Biochemist: What is the target, and where does the binder sit?

Structural biologist: It is uL24, a protein of the bacterial large ribosomal subunit. A helical minibinder of 91 residues lies across some of its strands and neighbouring loops. The structures and effects we discuss are computed, not measured, so real binding may differ.

Biochemist: The target sequence is: MASKNKIVGPKKKTPRKRRVPIIKRGDTVIVTSGKEKGNTGKVLSVNWKQERVVVEGLNMVTKHTKPNPQSQQGGITRLEAPIHYSNIQIYNPTLGRGVRVRLQRTAEGVRQRVCVKTSEVLG

The starting binder is: SDKKLAKIAFKNIEKNIKKGKNFSPVFTILQYILEKFYKKFGNKKMLKYYYIAKKLFYLRKEMSKKELSKIAEKLKKESFKLIMKAIEKNQ

Co-folded model of the target and the binder:
């Protein structure tokens, strides 16, 4: 299937430029803007449709959980709220800064992430 | 080279400690560099310091900047010495 359900109005696939995710679960990232600016952390999950990621220990919020048969109270939980891709970069601990990456194919067809400015393979 | 990599990483750690504002990168870089050289040399003390850095990363929000600076500086110095000694011993 092309990428999404039929929709009335302007037909435009979700703007997932270079749809292969640049940011993956387990990556170390740095927040580049907002109140978490300068903080680093490990990516817990990626929502590529909404262009958001959850980063361990960052952007903590309180969430209301509805009651269910096993928990009459429901609850209040704390969890990492998603952060938009535009506010994060992959963090290179050796360089001590965020870096931009692109995908590059090896001769075997395996995709690698490389630093845009230096063409260094990031893994 | 391993020596160059270590020196650059610890320079970045020191830079962030001196700023004294955000210790997230301090413990993140420490975890990275200690794990990398532990995997290469198998030194159990590197693994010990890795877990200390990991614990401090999670505790950093509950500690004062002064406490963090003291502990981070000590861990930085000990980790750097350990890594550089291991590199020179194996070269």
């Amino acid at each position: 299937m092309a990428s999404k359900n039929k929709i009335v109005g302007p037909k435009k696939k979700t703007p997932r430029k270079r749809r292969v995710p640049i940011i993956k679960r387990g990556d170390t990232v740095i927040v580049t803007s907002g109140k978490e600016k300068g903080n680093t952390g490990k990516v817990l999950s990626v929502n590529w449709k909404q262009e958001r990621v959850v980063v361990e220990g960052l952007n903590m919020v309180t969430k209301h959980t509805k009651p269910n048969p096993q928990s009459q109270q429901g609850g209040i939980t704390r969890l990492e709220a998603p952060i938009h891709y535009s506010n994060i970069q992959i963090y290179n601990p050796t360089l001590g800064r965020g870096v931009r990456v692109r995908l590059q194919r090896t001769a075997e067809g395996v995709r690698q992430r490389v630093c845009v400015k230096t063409s260094e393979v990031l893994g | 080279s391993d020596k160059k990599l270590a020196k650059i990483a610890f320079k970045n750690i020191e830079k962030n400690i001196k700023k004294g504002k955000n210790f997230s990168p301090v413990f993140t870089i420490l975890q990275y560099i200690l794990e990398k050289f532990y995997k290469k040399f198998g030194n159990k003390k590197m693994l010990k310091y890795y877990y200390i850095a990991k614990k401090l990363f999670y505790l950093r929000k509950e500690m004062s900047k002064k406490e963090l600076s003291k502990i981070a500086e000590k861990l930085k110095k000990e980790s750097f010495k350990l890594i550089m000694k291991a590199i020179e011993k194996n070269q």

Each mutant carries one replacement in the binder and is compared with the template, the best design so far. What's the verdict on I29->K?

Structural biologist: I29, in helix 2, rests against target Y91 and P93. The prediction is unfavourable, with weaker binding. No reliable pose emerges, probably because a charged lysine suits those rings poorly.

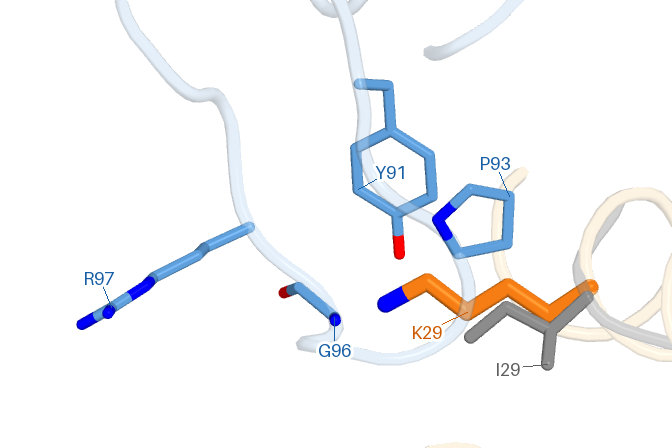
I29->K overlaid on the template's pose near target Y91 and P93, with the old side chain gray, the new one orange and target residues blue, as in all close-ups. These views use one predicted model apiece and draw its polar contacts as dashes; the text counts only contacts that most of the models share.

Biochemist: Tell me if S24->L compromises binding.

Structural biologist: S24, in helix 2, touches target N39 and hydrogen-bonds with target T40. Yes, predicted binding is compromised. The mutant's placement is uncertain; leucine lacks the hydroxyl and may be too bulky.

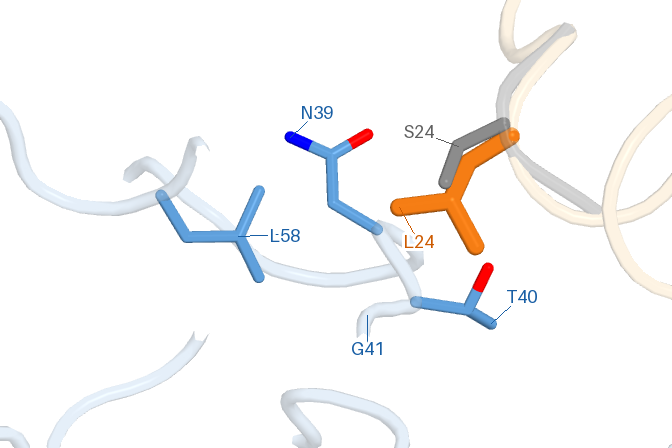
S24->L overlaid on the template's pose near target N39 and T40.

Biochemist: If we introduced Y58->V, should we expect the binder to improve?

Structural biologist: Y58, in helix 3, lies against target E56 and hydrogen-bonds to it. No, expect no meaningful change. Valine makes no lasting contact, suggesting that tyrosine offers little net benefit. The template stays.

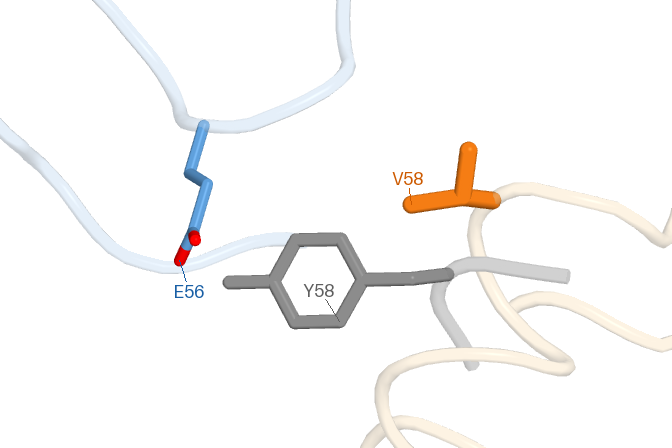
Y58->V beside target E56.

Biochemist: Evaluate the effect of I8->L on affinity.

Structural biologist: I8, in helix 1, leans on target T94. Predicted affinity increases, and this becomes the template. Leucine touches the same residue, so the contacts don't explain the gain, though leucine generally favours helices more than isoleucine does.

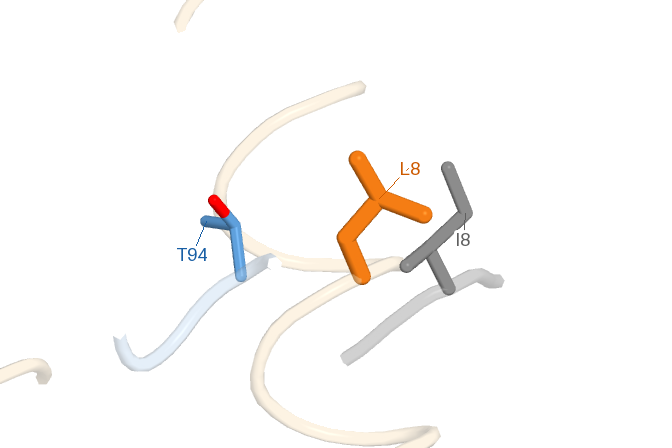
I8->L beside target T94.

Biochemist: If the template acquires S24->P, which direction would binding move?

Structural biologist: S24 hydrogen-bonds to target T40, partly through its own backbone. Downward, the prediction says. No convincing pose appears. Proline has neither a hydroxyl nor a backbone NH to donate, which plausibly undoes that pairing.

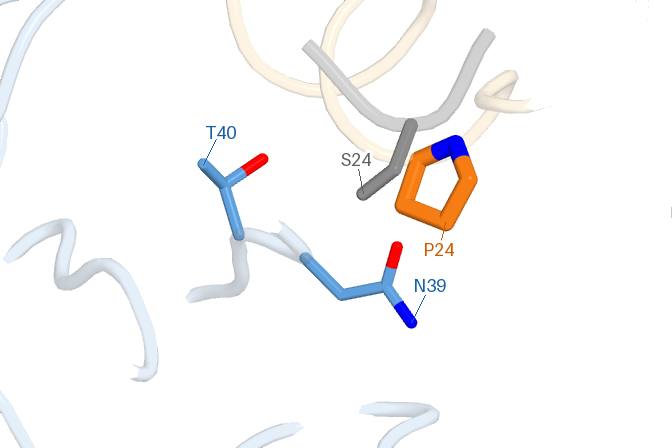
S24->P near target N39 and T40.

Biochemist: What's the verdict on S24->T?

Structural biologist: The serine again sits against target N39 and bonds with target T40. Unfavourable, with weaker predicted binding. Threonine touches both but loses the hydrogen bonds. Binder N12 also leaves target G96, while binder L5 settles on target T94. Even an extra methyl seems to disturb the fit.

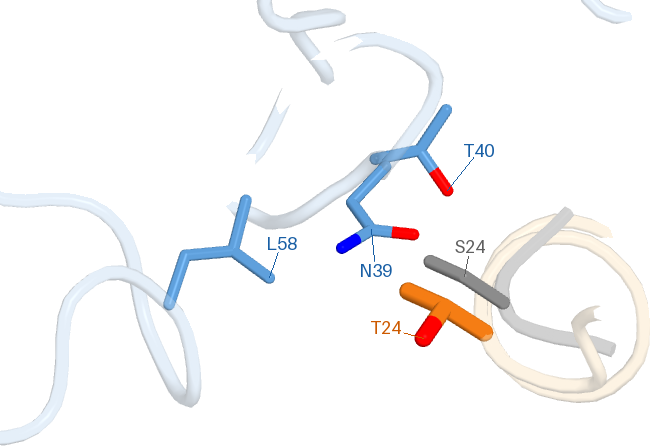
S24->T near target N39 and T40.

Biochemist: Tell me if Y32->R compromises binding.

Structural biologist: Y32, in helix 2, lies on target P93. Yes, modelled binding suffers. The pose becomes unreliable. Aromatic rings pack well against proline, and a flexible, charged arginine probably cannot substitute.

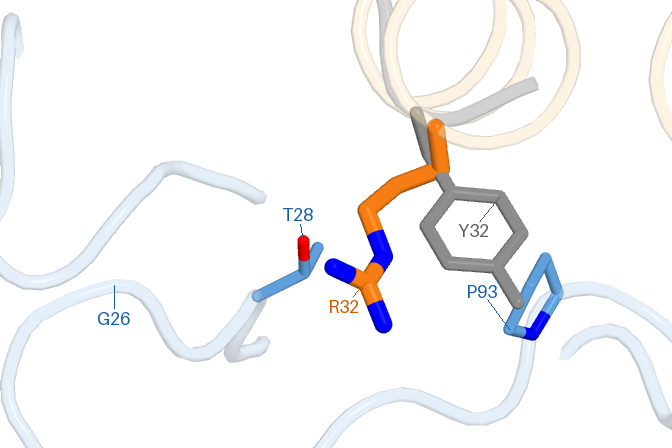
Y32->R near target T28 and P93.

Biochemist: With N12->R, should we expect improvement?

Structural biologist: N12, in helix 1, hydrogen-bonds to the backbone of target P93 and T94 and touches target G96. No, expect a decline. Arginine bonds to the target backbone at T94 and L95 instead, contacting L95 and G96, while binder Y58 gains a bond to target E80. The shorter asparagine may simply match this loop better.

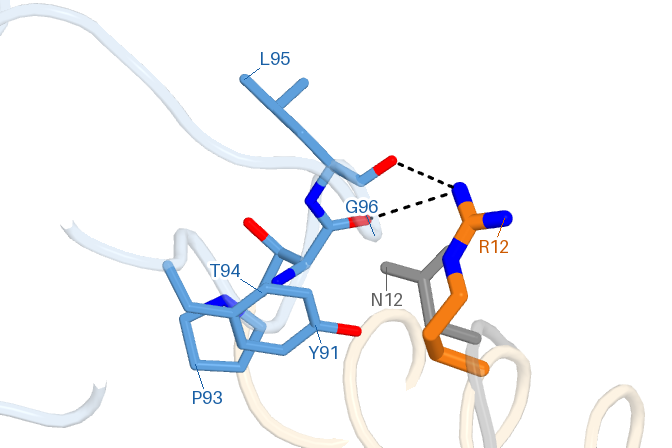
N12->R beside the target loop from P93 to G96.

Biochemist: Evaluate the effect of L8->R on affinity.

Structural biologist: L8 rests on target T94. There is no discernible effect on predicted affinity. Arginine keeps the contact, perhaps through its hydrocarbon stem, and the template retains leucine.

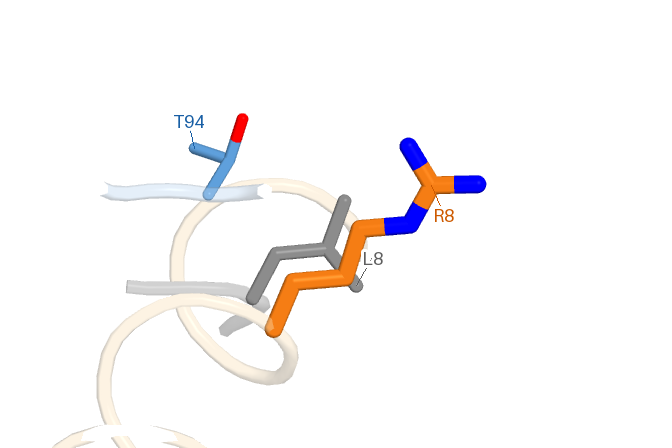
L8->R beside target T94.

Biochemist: Suppose the template acquires L5->M. Which way would binding move?

Structural biologist: L5, in helix 1, only grazes target T94. Upward, as modelled, so this is the new template. Methionine makes fuller contact with that threonine, probably because its flexible chain reaches farther.

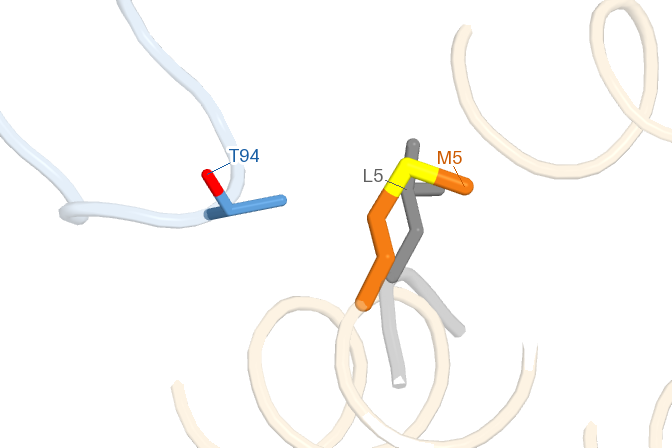
L5->M beside target T94.

Biochemist: What's the verdict on Y58->L?

Structural biologist: Y58 now lies against target E56 and G57, hydrogen-bonding to E56. Very favourable: predicted binding improves greatly, and leucine joins the template. It keeps only the packing against E56. Binder T28 gains contact with target G41, and binder R60 bonds to the backbone of target G57, while binder S24 loses a bond to target T40. Leucine may let the helices settle better than a ring does, while reaching a surface that valine misses.

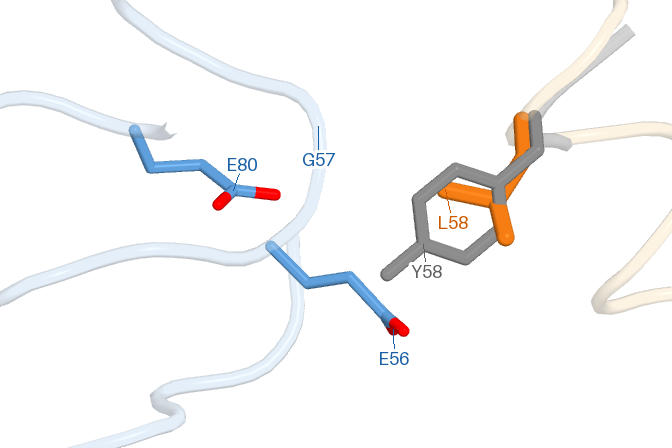
Y58->L near target E56, G57 and E80.

Biochemist: Tell me if E35->D compromises binding.

Structural biologist: E35, in helix 2, forms a salt bridge with target K42. No, predicted binding is intact. The shorter aspartate has no persistent contact, so the bridge appears dispensable. The template keeps glutamate.

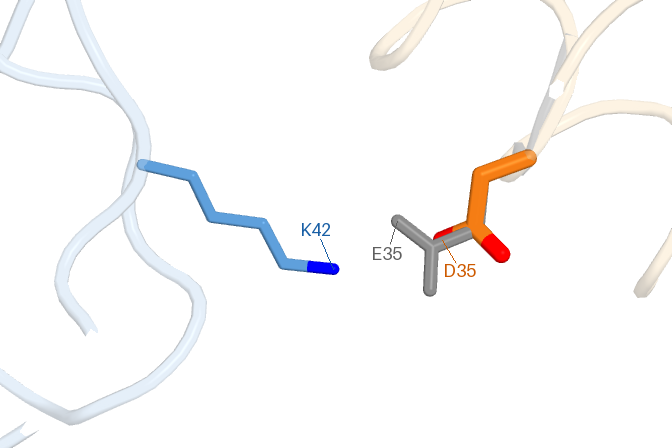
E35->D beside target K42.

Biochemist: If we introduced I29->L, should we expect improvement?

Structural biologist: I29 contacts both Y91 and P93 on the target. No, expect a steep decline. Leucine keeps P93 but loses Y91, even though binder S24 regains its bond to target T40. Taken with the lysine result, this suggests the spot needs isoleucine's shape as well as its hydrophobicity.

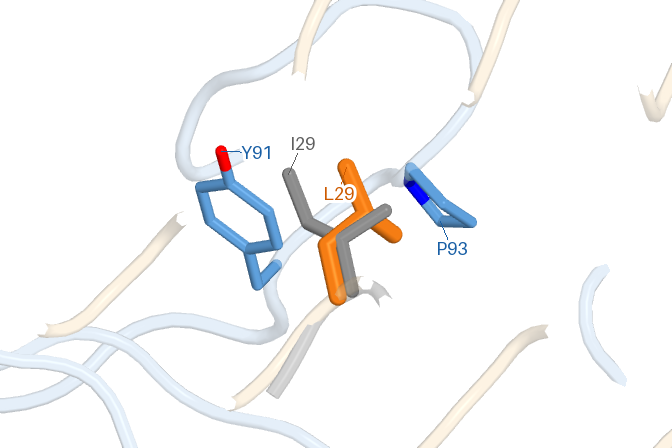
I29->L beside target Y91 and P93.

Biochemist: Evaluate the effect of K54->Y on affinity.

Structural biologist: K54, in helix 3, forms a salt bridge with target E56. Predicted affinity falls sharply. Tyrosine hydrogen-bonds to E56, but binder T28 and R60 lose their contacts with target G41 and G57, respectively. A neutral ring apparently cannot replace the charge pairing.

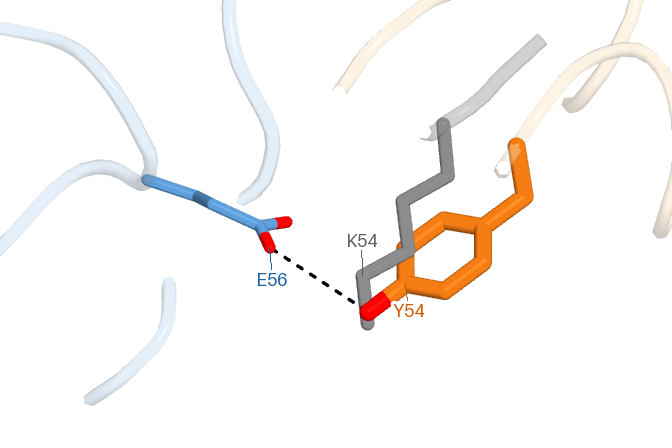
K54->Y beside target E56.

Biochemist: If the template acquires L8->F, where would binding go?

Structural biologist: L8 still leans on target T94. Probably nowhere; the prediction stays flat. Phenylalanine makes the same contact, so this position seems to tolerate bulk without profiting from it. Leucine stays.

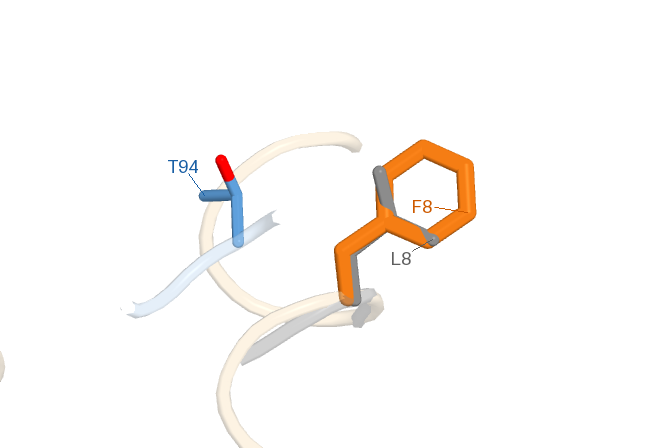
L8->F beside target T94.

Biochemist: What's the verdict on P25->S?

Structural biologist: P25, early in helix 2, rests on target T40. Strongly unfavourable, with much weaker predicted binding. Serine hydrogen-bonds to T40 through both backbone and side chain, but binder N22, in the preceding loop, loses its bond to target N39. Proline's rigidity may hold that junction in shape.

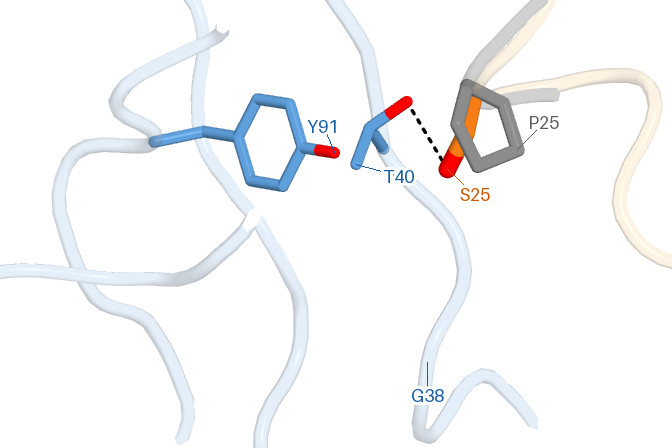
P25->S near target G38, T40 and Y91.

Biochemist: Tell me if L58->F compromises binding.

Structural biologist: L58 sits against target E56. Yes, computed binding weakens. Phenylalanine touches target E56 and G57, and binder S24 recovers its bond to target T40. However, binder F57 leaves target E56, and binder R60 loses its bond to target G57. Like tyrosine, this ring seems to obstruct the fit that leucine allows.

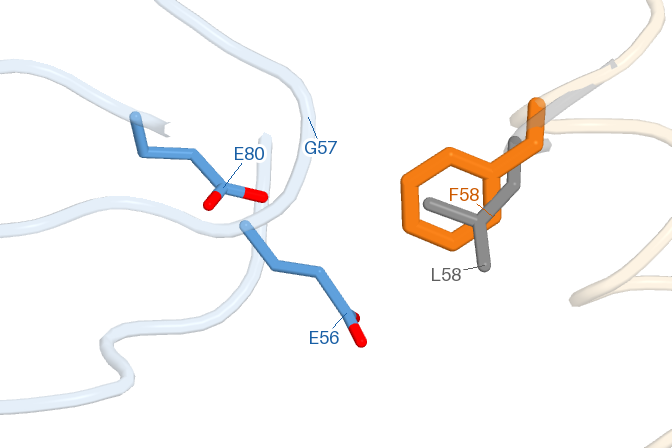
L58->F near target E56, G57 and E80.

Biochemist: With S24->Q, should we expect improvement?

Structural biologist: S24 still touches target N39 and hydrogen-bonds with target T40. No, expect a large decline. There is no dependable pose. Glutamine is polar but long, which again suggests that space is tight here.

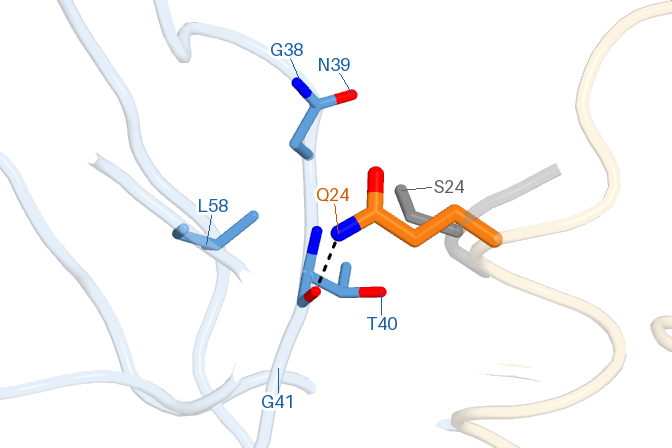
S24->Q near target N39, T40 and G41.

Biochemist: Evaluate the effect of T28->S on affinity.

Structural biologist: Binder T28, in helix 2, hydrogen-bonds to target T40 and lies against T40 and G41. Predicted affinity is essentially unchanged. Serine keeps the bond but loses the packing. Binder F57 trades target E56 for T40, and binder R60 releases target G57. The hydroxyl may matter more than the methyl. The template keeps threonine.

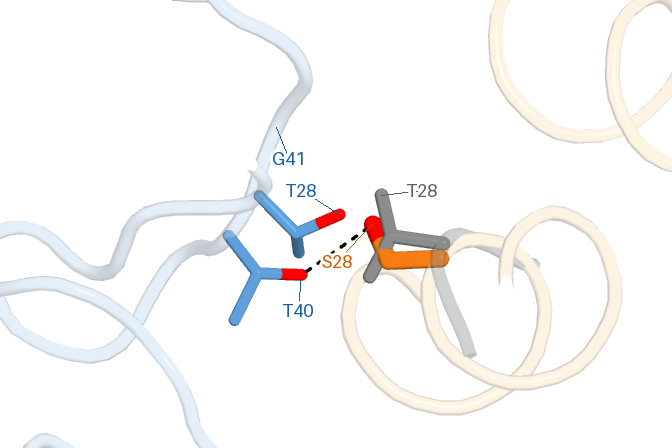
Binder T28->S near target T28, T40 and G41.

Biochemist: Which design is best overall?

Structural biologist: The one carrying L5->M, I8->L and Y58->L. It is predicted to bind far better than the start, with a confidently modelled interface. Its sequence is: SDKKMAKLAFKNIEKNIKKGKNFSPVFTILQYILEKFYKKFGNKKMLKYYYIAKKLFLLRKEMSKKELSKIAEKLKKESFKLIMKAIEKNQ

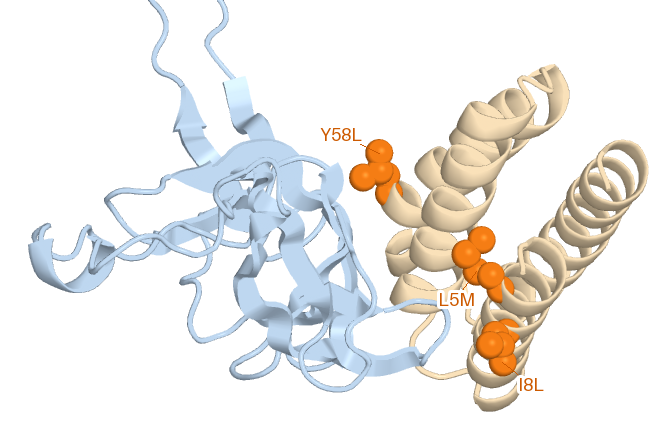
The final complex, with the target pale blue, the binder pale orange and side chains that differ from the start as orange spheres.

Biochemist: What does this target want from a binder?

Structural biologist: The predictions favour a close fit along the binder's helix 2. That means a small serine at 24, proline at 25 and probably a hydroxyl at 28, all facing target T40. They also favour isoleucine at 29 against target Y91 and P93, and tyrosine at 32 on P93.

In helix 1, they favour methionine at 5 and leucine at 8 against target T94, although arginine or phenylalanine does about as well at 8. Asparagine at 12 suits that loop's backbone. In helix 3, they favour a positive lysine at 54 and a medium-sized leucine at 58, both against target E56. The salt bridge from binder position 35 looks optional.

They argue against larger side chains or proline at 24, positive charge at 29 or 32, leucine at 29, arginine at 12, serine at 25, and aromatic rings at 54 or 58. Here, a new hydrogen bond is no guarantee of better predicted binding, especially when neighbouring contacts are lost.